# Editing an Antibody Fv Against an Immunity 22 Family Protein

The target is an Immunity 22 family protein from Gammaproteobacteria.

Target sequence: MSDNKVHLWIGSNFLSEEDYMSYFELDYSTEGDIDDPNYKVRGFCRDLGIKWYDEDFIGIIPREENEVSLDILLEEAAIDEDEIKTVKAKCKSLGIKKANAMVWYADAELNIKPDSAISYNGLKYIGLFEGD

Starting binder, with heavy chain (HC) and light chain (LC) each numbered sequentially: VH: DVQLQESGPSLVKPSQTLSLTCSVTGDSITSGRWSWIRKFPGNRLEYMGYVSKSGGAFYNPSLKSRISITRDTSKNQYYLDLNSVTTEDTATYYCANSFLDYWGQGTLVTVSA VL: DIVLTQSPATLSVTPGNSVSLSCRASQSVRSRLHWYQQKSHESPRLLIKFATTLESGIPSRFSGSGSGTDFTLSINSVETEDFGMYFCQQSSDPLFTFGGGTKLEIK

Predicted structure:
């Protein structure tokens, strides 16, 4: 894989672990047949405008119990260390000073155009960055 | 280091259920998806399906309602059940991880009267 | 289903020469095409992932190219240990499919 870029979401979510993780669940009730009329597009897929994502290419970083500084949160980020300044600047421009939740997804494995204006389960889309 | 090992009977009679176990070490079966693949005589490979990290299952439509893939997270094992087998189900069965970069050694299951 | 058609079915080669194996998909799989080697009585061994990326531990004489529907596995300076079956596999659809294979045999 020559492209190592990832999409990054940061924000706060204090739902139970079950409710937080359910946002990312795919609908397996049709056993993977996304063209079945009973297939439901929900959660992360719905907010991205897609029917399916590859669960092997998402990083859902364990949430902090409370909001923490971006410095603490970004220690766990799967992004190139040289991108940290840019990420922090973008977070500040979006009104994010502290957060407890972070998610990344490999760009090469999904054709998406996330919208920084909408909420993804309490997180905001920060941008596309080099992975570490 | 991830290791997978298939176990189960090597001979199954027609109309019975073929049941196999995959034992996984070096990784948790809740960390990704876990697959079953089979290889027929004549070198044809068929992806049978998977159990996802959330416990949902995906099945190859050609196996329709005959197949069930389940897991037991406390034993770190996942299972294949294939109902109503015929001699055409004779194959070497493999378990494998998400990216199919780690495979079990394979187990030959012969369906014969 | 996404059908993968491999050609040729059998390829005879003198060690030291180079070969190319073809895999053609019935629809675009972008770069989600992978190559495996399988020798008798062994499990498949991943060689190339995502069309072009060499798997760790695989000799550099193996390489992959292509995108979309047409893919090639190349072996530069074939060695006697390289004979066996070669399969392509796509992961563009949740239903993974494999090509019918190319048998590489030493001439």
């Amino acid at each position: 894989m020559s492209d190592n870029k990832v999409h990054l979401w940061i924000g706060s979510n204090f739902l139970s672990e079950e409710d937080y993780m359910s946002y990312f669940e795919l609908d397996y009730s049709t056993e993977g047949d996304i063209d079945d009329p009973n297939y439901k597009v929900r959660g992360f897929c719905r907010d991205l405008g897609i029917k399916w994502y590859d669960e092997d290419f998402i990083g859902i970083i364990p949430r902090e119990e409370n909001e923490v500084s971006l410095d603490i949160l970004l220690e766990e980020a799967a992004i190139d260390e040289d991108e940290i300044k840019t990420v922090k600047a973008k977070c500040k421009s979006l009104g994010i000073k502290k957060a407890n939740a972070m998610v990344w997804y490999a760009d090469a494995e999904l054709n998406i155009k996330p919208d920084s204006a909408i909420s993804y389960n309490g997180l905001k889309y920060i941008g596309l960055f080099e992975g570490d | 280091d991830v290791q997978l090992q298939e176990s189960g009977p090597s001979l199954v009679k027609p109309s019975q259920t073929l049941s196999l176990t995959c034992s996984v070490t070096g990784d948790s079966i809740t960390s990704g998806r876990w697959s079953w693949i089979r290889k027929f005589p004549g070198n044809r490979l068929e992806y049978m399906g998977y159990v996802s990290k959330s416990g949902g299952a995906f099945y190859n439509p050609s196996l329709k309602s005959r197949i069930s893939i389940t897991r037991d997270t406390s034993k770190n094992q996942y299972y294949l059940d294939l109902n109503s087998v015929t001699t055409e189900d004779t194959a070497t069965y493999y378990c494998a991880n998400s990216f199919l970069d780690y495979w079990g050694q394979g187990t030959l299951v012969t369906v014969s009267a | 289903d996404i059908v993968l058609t491999q050609s040729p079915a059998t390829l005879s080669v003198t060690p030291g020469n180079s070969v190319s194996l073809s895999c053609r998909a019935s629809q675009s799989v972008r770069s989600r095409l992978h190559w495996y080697q399988q020798k008798s009585h062994e499990s498949p061994r991943l060689l190339i992932k995502f069309a072009t990326t060499l798997e760790s531990g695989i000799p550099s004489r193996f390489s992959g190219s292509g995108s979309g529907t047409d893919f090639t596995l190349s072996i530069n300076s074939v060695e006697t240990e390289d004979f066996g079956m070669y399969f392509c596999q796509q992961s563009s659809d949740p239903l993974f499919t494999f090509g019918g294979g190319t048998k590489l045999e030493i001439k």

Every structure and effect described here is computed rather than measured.

## The HC loops facing target Y28 and D56

The first variant changes HC G to I at position 56 and F to Y at position 58. G56 grazes target Y28, and F58 rests against target G32. The variant is predicted to bind worse than the starting design. It has no reliable pose, so crowding by the larger side chains is only a possibility.

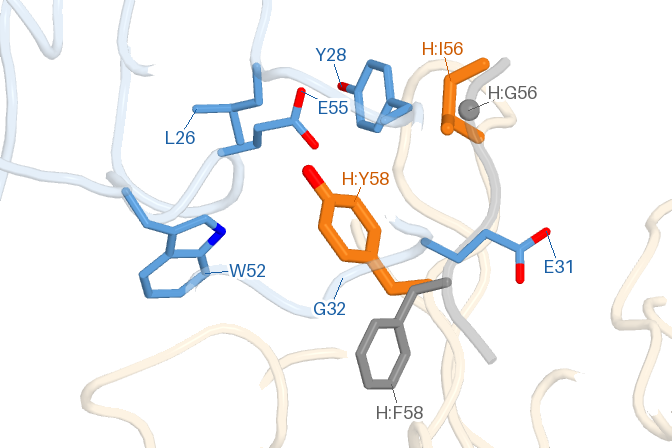
HC F to Y at 58 and G to I at 56 near target Y28, E31 and G32, with old side chains gray, new ones orange and target residues blue. Throughout, dashed lines are the polar contacts of just the one model drawn; the discussion ignores those that don't recur across predictions.

The next variant changes HC G to D at position 32 and Y to A at position 50. G32 brushes target D56, while Y50 packs and hydrogen-bonds with target Y28. The edits are expected to leave the binder less able to bind. The pose is uncertain, but alanine cannot supply the ring or hydroxyl, and aspartate may repel target D56.

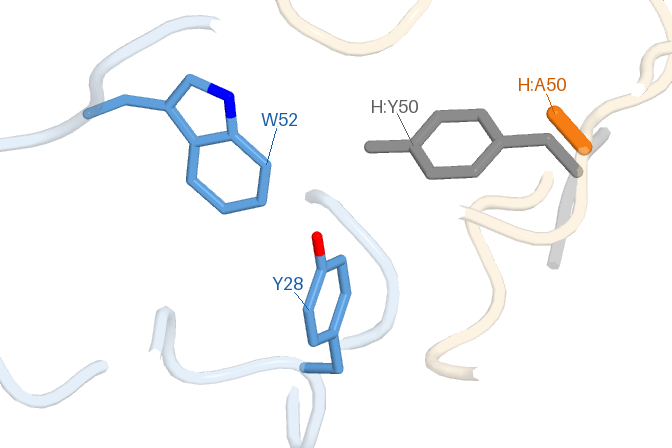
HC Y to A at 50, with target Y28 and W52.

Now HC R becomes H at position 33, and F becomes W at position 58. R33 forms salt bridges with target D54 and D56, and F58 meets target G32. The modelled interface is likely worse than the starting one. No dependable pose emerges. Histidine, shorter and mostly uncharged, is probably a poor partner for two carboxylates.

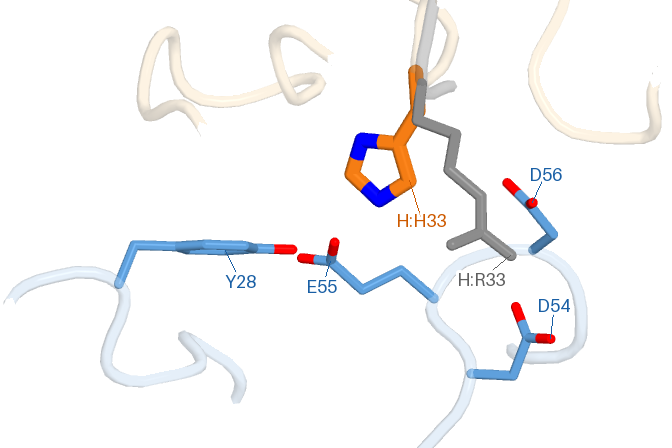
HC R to H at 33, laid onto the earlier pose, with target D54, E55 and D56.

Another variant changes HC K to D at position 53 and LC R to M at position 30. K53 lightly touches target E55, and R30 skims target A108 through N111. The predicted interaction loses strength. Its pose is unresolved, but removing two positive charges and adding a negative one plausibly suits this acidic surface poorly.

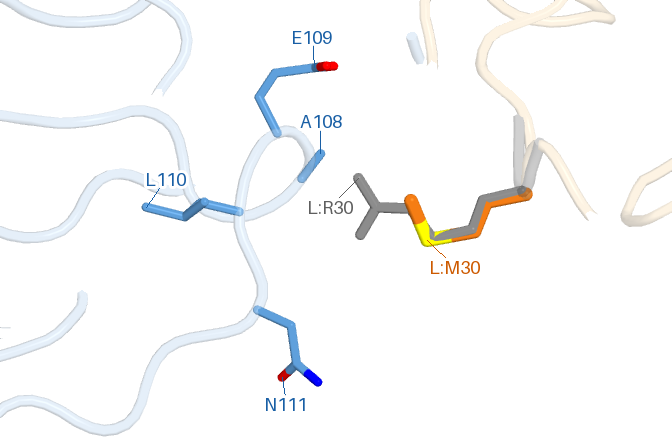
LC R to M at 30, laid onto the earlier pose, with target A108, E109, L110 and N111.

## The patch around target E31 and W52

Here HC A becomes V at position 57, and Y becomes K at position 59. A57 grazes target Y28 and E31, and Y59 packs against E31. The computed effect on binding is an improvement, making this the best design so far.

K59 keeps the packing and adds a salt bridge and a backbone-to-backbone hydrogen bond with target E31, while V57 makes only glancing contacts. LC R32 loses its salt bridge to target E109 but gains packing against target D54. The new charge pair is the likeliest explanation, although neither edit is tested alone.

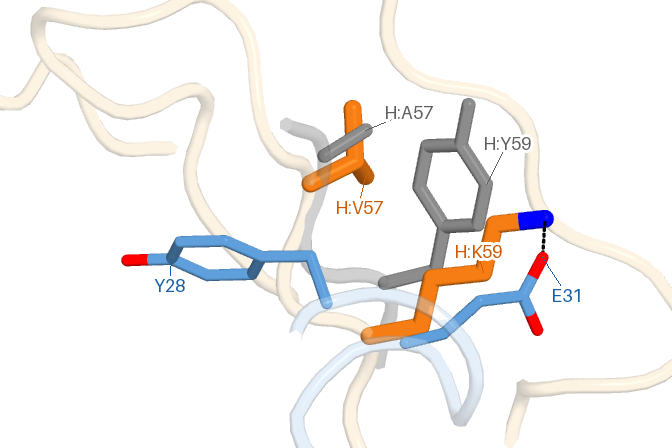
HC Y to K at 59 and A to V at 57, with target Y28 and E31.

On this new background, HC R becomes P at position 33, and G becomes S at position 56. R33 bridges target D54 and D56, and G56 just reaches target Y28. The edits are predicted to reduce binding sharply. The variant cannot be placed with confidence, but proline lacks both the charge and the backbone NH of arginine, and it may distort the loop.

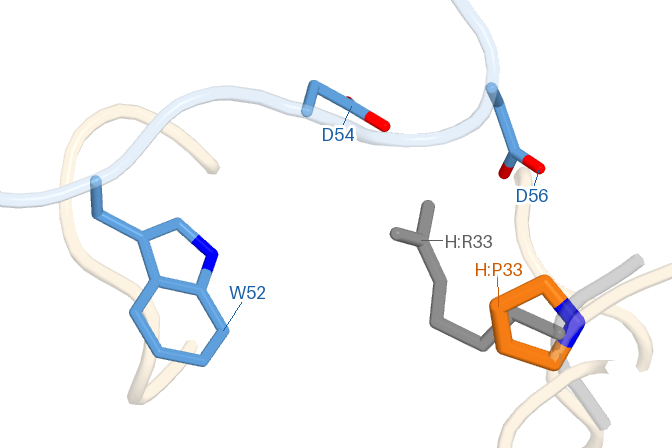
HC R to P at 33, with target W52, D54 and D56.

The following variant changes HC F to M at position 58 and LC F to Y at position 96. F58 lies against target G32, while F96 has no persistent target contact. It is predicted to bind better, and both edits join the best design so far.

M58 still covers target G32, Y96 just reaches target D54, and HC K53 gains packing against target E55. Flexible methionine may fit the glycine backbone better than a ring does, or the tyrosine hydroxyl may suit its polar surroundings. The contacts do not settle which matters.

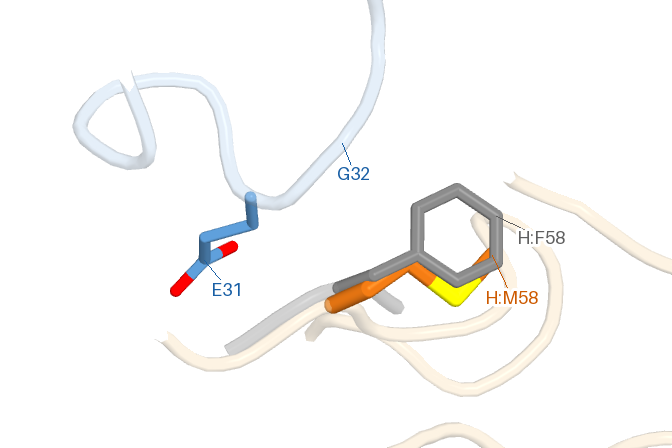
HC F to M at 58, with target E31 and G32.

Next, HC R becomes N at position 33, and LC P becomes Y at position 94. R33 pairs with target D54 and D56, and P94 sits against target I34 and W52. The binder is expected to be far less able to bind. Y94 extends its packing to target G32 and D33, but N33 only brushes target E55 and D56, and HC K53 loses its packing on E55. Wider packing apparently cannot replace the salt bridges.

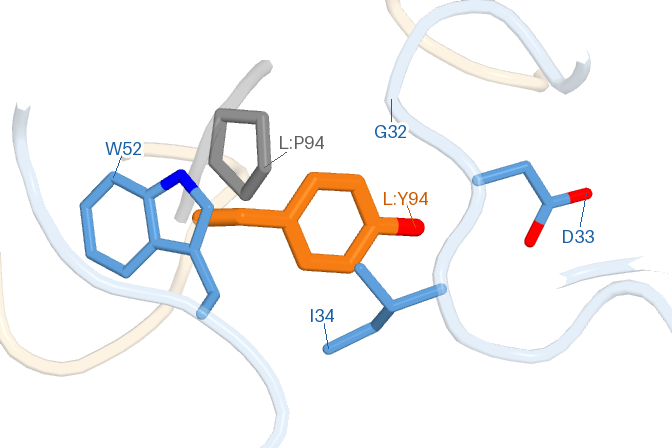
LC P to Y at 94, with target G32, D33, I34 and W52.

## The acidic stretch from target D54 to D56

This variant changes HC G to R at position 32 and S to Y at position 52. G32 grazes target D56, and S52 packs against target Y28. The modelled interface is likely worse than that of the best design so far.

R32 finds no lasting partner. Y52 packs against target E55, while HC K53 loses its packing and hydrogen bond there, although LC R30 gains a salt bridge to target D107. The ring may displace the lysine, and an added positive charge seems of little use unless it reaches an acid.

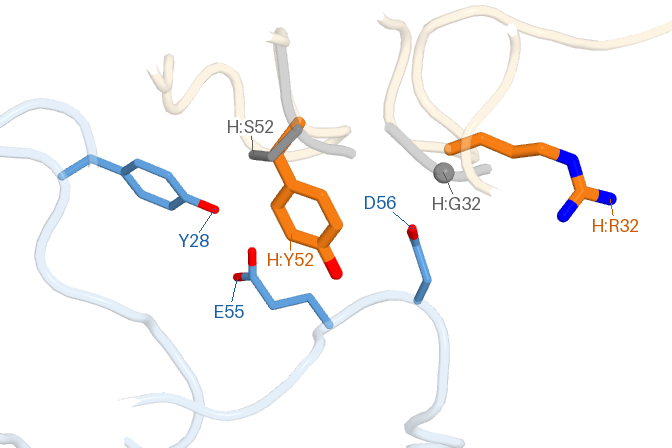
HC S to Y at 52 and G to R at 32, with target Y28, E55 and D56.

Now HC K becomes I at position 53, and LC S becomes T at position 91. K53 packs against target E55 and hydrogen-bonds to its backbone, while S91 brushes target W52. The predicted interaction loses much of its strength.

I53 keeps the packing but not the hydrogen bond, and T91 makes no consistent contact. HC Y50 loses its hydrogen bond to target Y28, and HC M58 leaves target G32. LC S31 and P94 gain some packing, suggesting a shifted fit that sacrifices polar contacts.

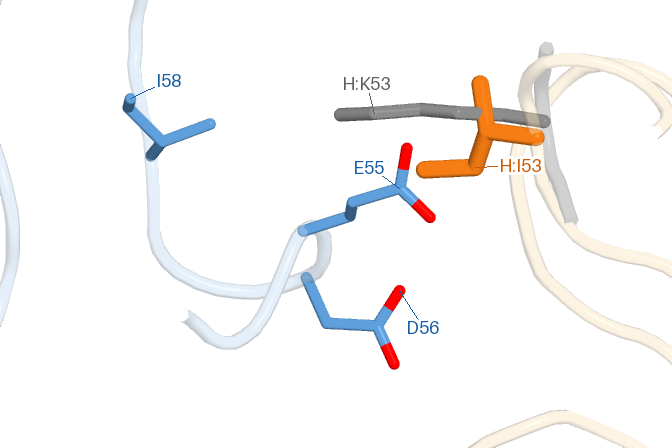
HC K to I at 53, with target E55, D56 and I58.

Another variant changes HC K to P at position 53 and LC Y to G at position 96. K53 holds target E55, and Y96 lightly touches target D54. The computed effect is a large reduction in binding. With no trustworthy pose, the cause is uncertain. Proline removes the lysine's hydrogen-bond donors, and glycine may leave a cavity where the ring sat.

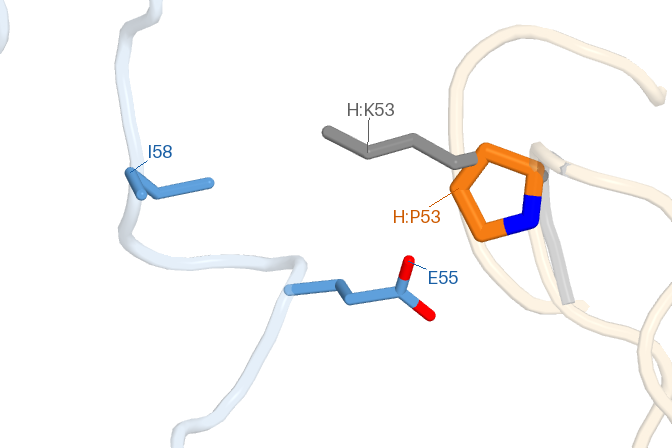
HC K to P at 53, with target E55 and I58.

Here HC R becomes I at position 33, and LC S becomes W at position 92. R33 bridges target D54 and D56, and S92 grazes target W52. The edits are predicted to reduce binding. I33 packs against target E55 in place of HC K53, and W92 finds no stable contact. HC S98 gains a hydrogen bond to target D56, probably too little to offset the lost salt bridges.

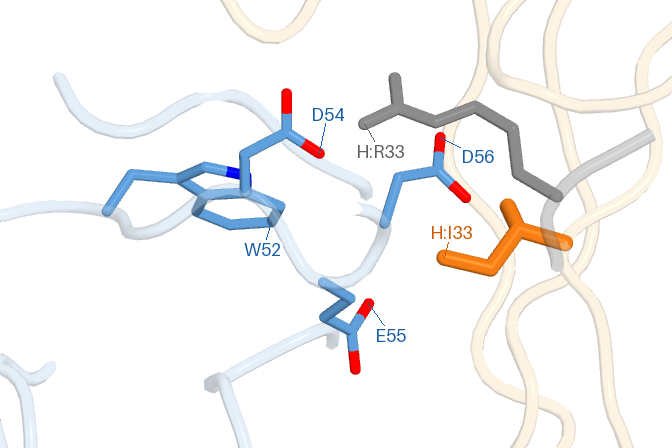
HC R to I at 33, with target W52, D54, E55 and D56.

The next variant changes HC G to L at position 32 and S to G at position 52. G32 only skims target D56, and S52 rests on target Y28. It is predicted to bind better and becomes the best design so far.

L32 packs against target D56, while G52 just touches target E55. HC R33 gains packing on E55, the HC K53 backbone hydrogen-bonds to E55, and HC S98 hydrogen-bonds to D56. Leucine may fill a gap while glycine lets the loops settle closer, but their contributions cannot be separated.

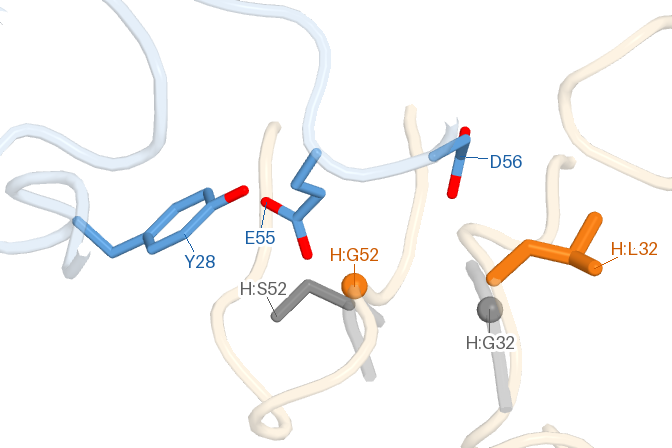
HC S to G at 52 and G to L at 32, with target Y28, E55 and D56.

From that design, HC L returns to G at position 32, and R becomes K at position 33. L32 covers target D56, while R33 bridges D54 and D56, packs against E55 and D56, and hydrogen-bonds to D56 through its backbone. The binder is expected to be less able to bind.

K33 reproduces all of these arginine contacts, but G32 hardly reaches target D56. LC R30 loses its salt bridge to target D107, and LC R32 its packing on D54. The missing leucine is a plausible cause, though lysine may also be a weaker substitute than its contacts suggest.

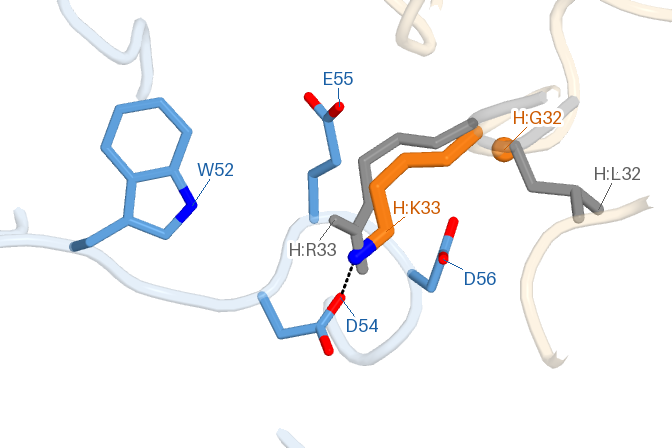
HC R to K at 33 and L to G at 32, with target W52, D54, E55 and D56.

## The LC loops and the flanking charges

This variant changes LC R to A at position 30 and S to P at position 92. R30 forms a salt bridge with target D107 and packs against target E109, while S92 brushes target W52. The modelled interface is likely far worse than that of the best design so far.

A30 only grazes target E109, P92 makes no lasting contact, and LC R32 loses its salt bridge and packing with target D54. Losing both charge pairs probably loosens the LC, perhaps helped by proline reshaping its loop.

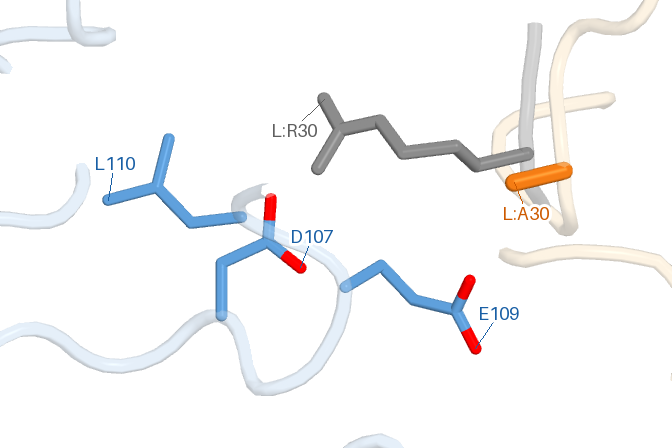
LC R to A at 30, with target D107, E109 and L110.

Next, HC R becomes Q at position 33, and K becomes R at position 59. R33 pairs with target D54 and D56, and K59 with target E31. The predicted interaction weakens greatly.

Q33 keeps the packing and backbone hydrogen bond with target D56 but neither salt bridge. R59 keeps its salt bridge but loses the backbone hydrogen bond. The links from HC Y50 to target Y28 and LC R30 to target D107 also weaken or break. New contacts from HC K53 and S54 apparently cannot compensate, and the lost charge at 33 is the leading suspect.

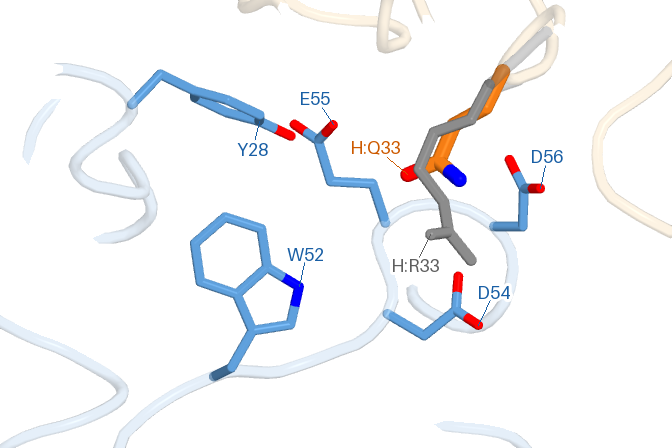
HC R to Q at 33, with target Y28, D54, E55 and D56.

Another variant changes LC S to L at position 92 and D to Y at position 93. S92 grazes target W52, and D93 grazes target I34 and W52. The computed effect is a large reduction in binding. Y93 packs against I34, while L92 has no persistent contact. These contacts do not explain so large a loss.

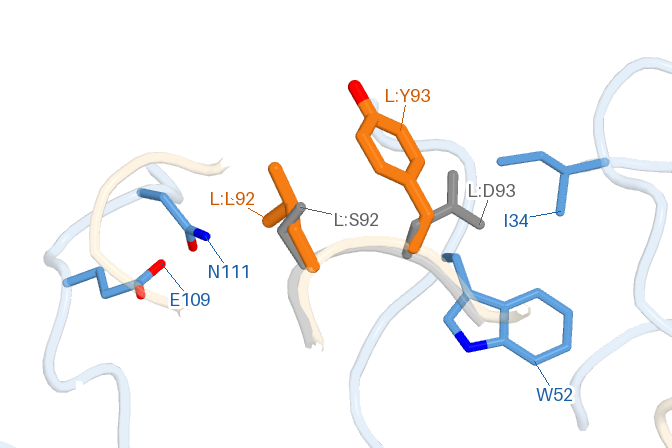
LC D to Y at 93 and S to L at 92, with target I34, W52, E109 and N111.

## The assembled interface

The best design overall carries HC L32, G52, V57, M58 and K59, together with LC Y96. It is predicted to bind far better than the starting design, with moderate confidence in the modelled interface.

Final design: VH: DVQLQESGPSLVKPSQTLSLTCSVTGDSITSLRWSWIRKFPGNRLEYMGYVGKSGGVMKNPSLKSRISITRDTSKNQYYLDLNSVTTEDTATYYCANSFLDYWGQGTLVTVSA VL: DIVLTQSPATLSVTPGNSVSLSCRASQSVRSRLHWYQQKSHESPRLLIKFATTLESGIPSRFSGSGSGTDFTLSINSVETEDFGMYFCQQSSDPLYTFGGGTKLEIK

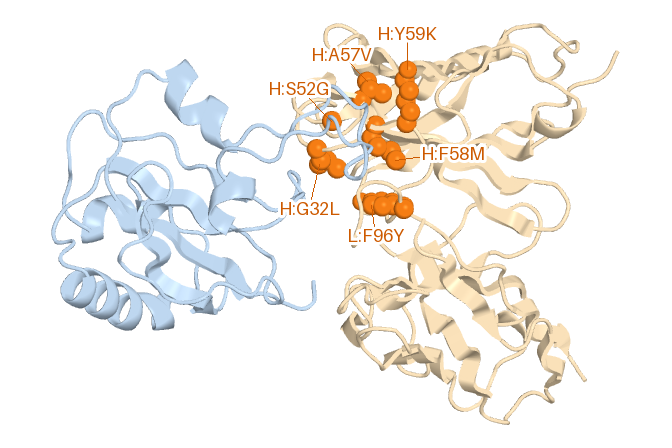
The final complex, with the target pale blue, the binder pale orange and side chains that differ from the start as orange spheres.

## What the target wants from a binder

The predictions favor positive side chains placed where they reach the target's acids. HC R33 is central, bridging target D54 and D56, and every variant replacing it fares worse, though always alongside another edit. HC K53 holds target E55, HC K59 pairs with E31, LC R30 with D107, and LC R32 with D54. HC S98 and LC S31 add hydrogen bonds to target D56 and E109, respectively.

Close packing supports these charges. The favored arrangement has HC L32 against target D56, HC Y50 against Y28, flexible HC M58 over G32 and a small residue at HC 52. HC F99 and LC F50 meet target F57, and LC P94 meets I34 and W52.

The predictions discourage removing the paired charges or adding acids opposite target E55 and D56. Proline at HC 33, HC 53 or LC 92, and bulky side chains at HC 52 or LC 92 to 94, appear only in poorer variants. Because all edits come in pairs, these preferences remain inferences.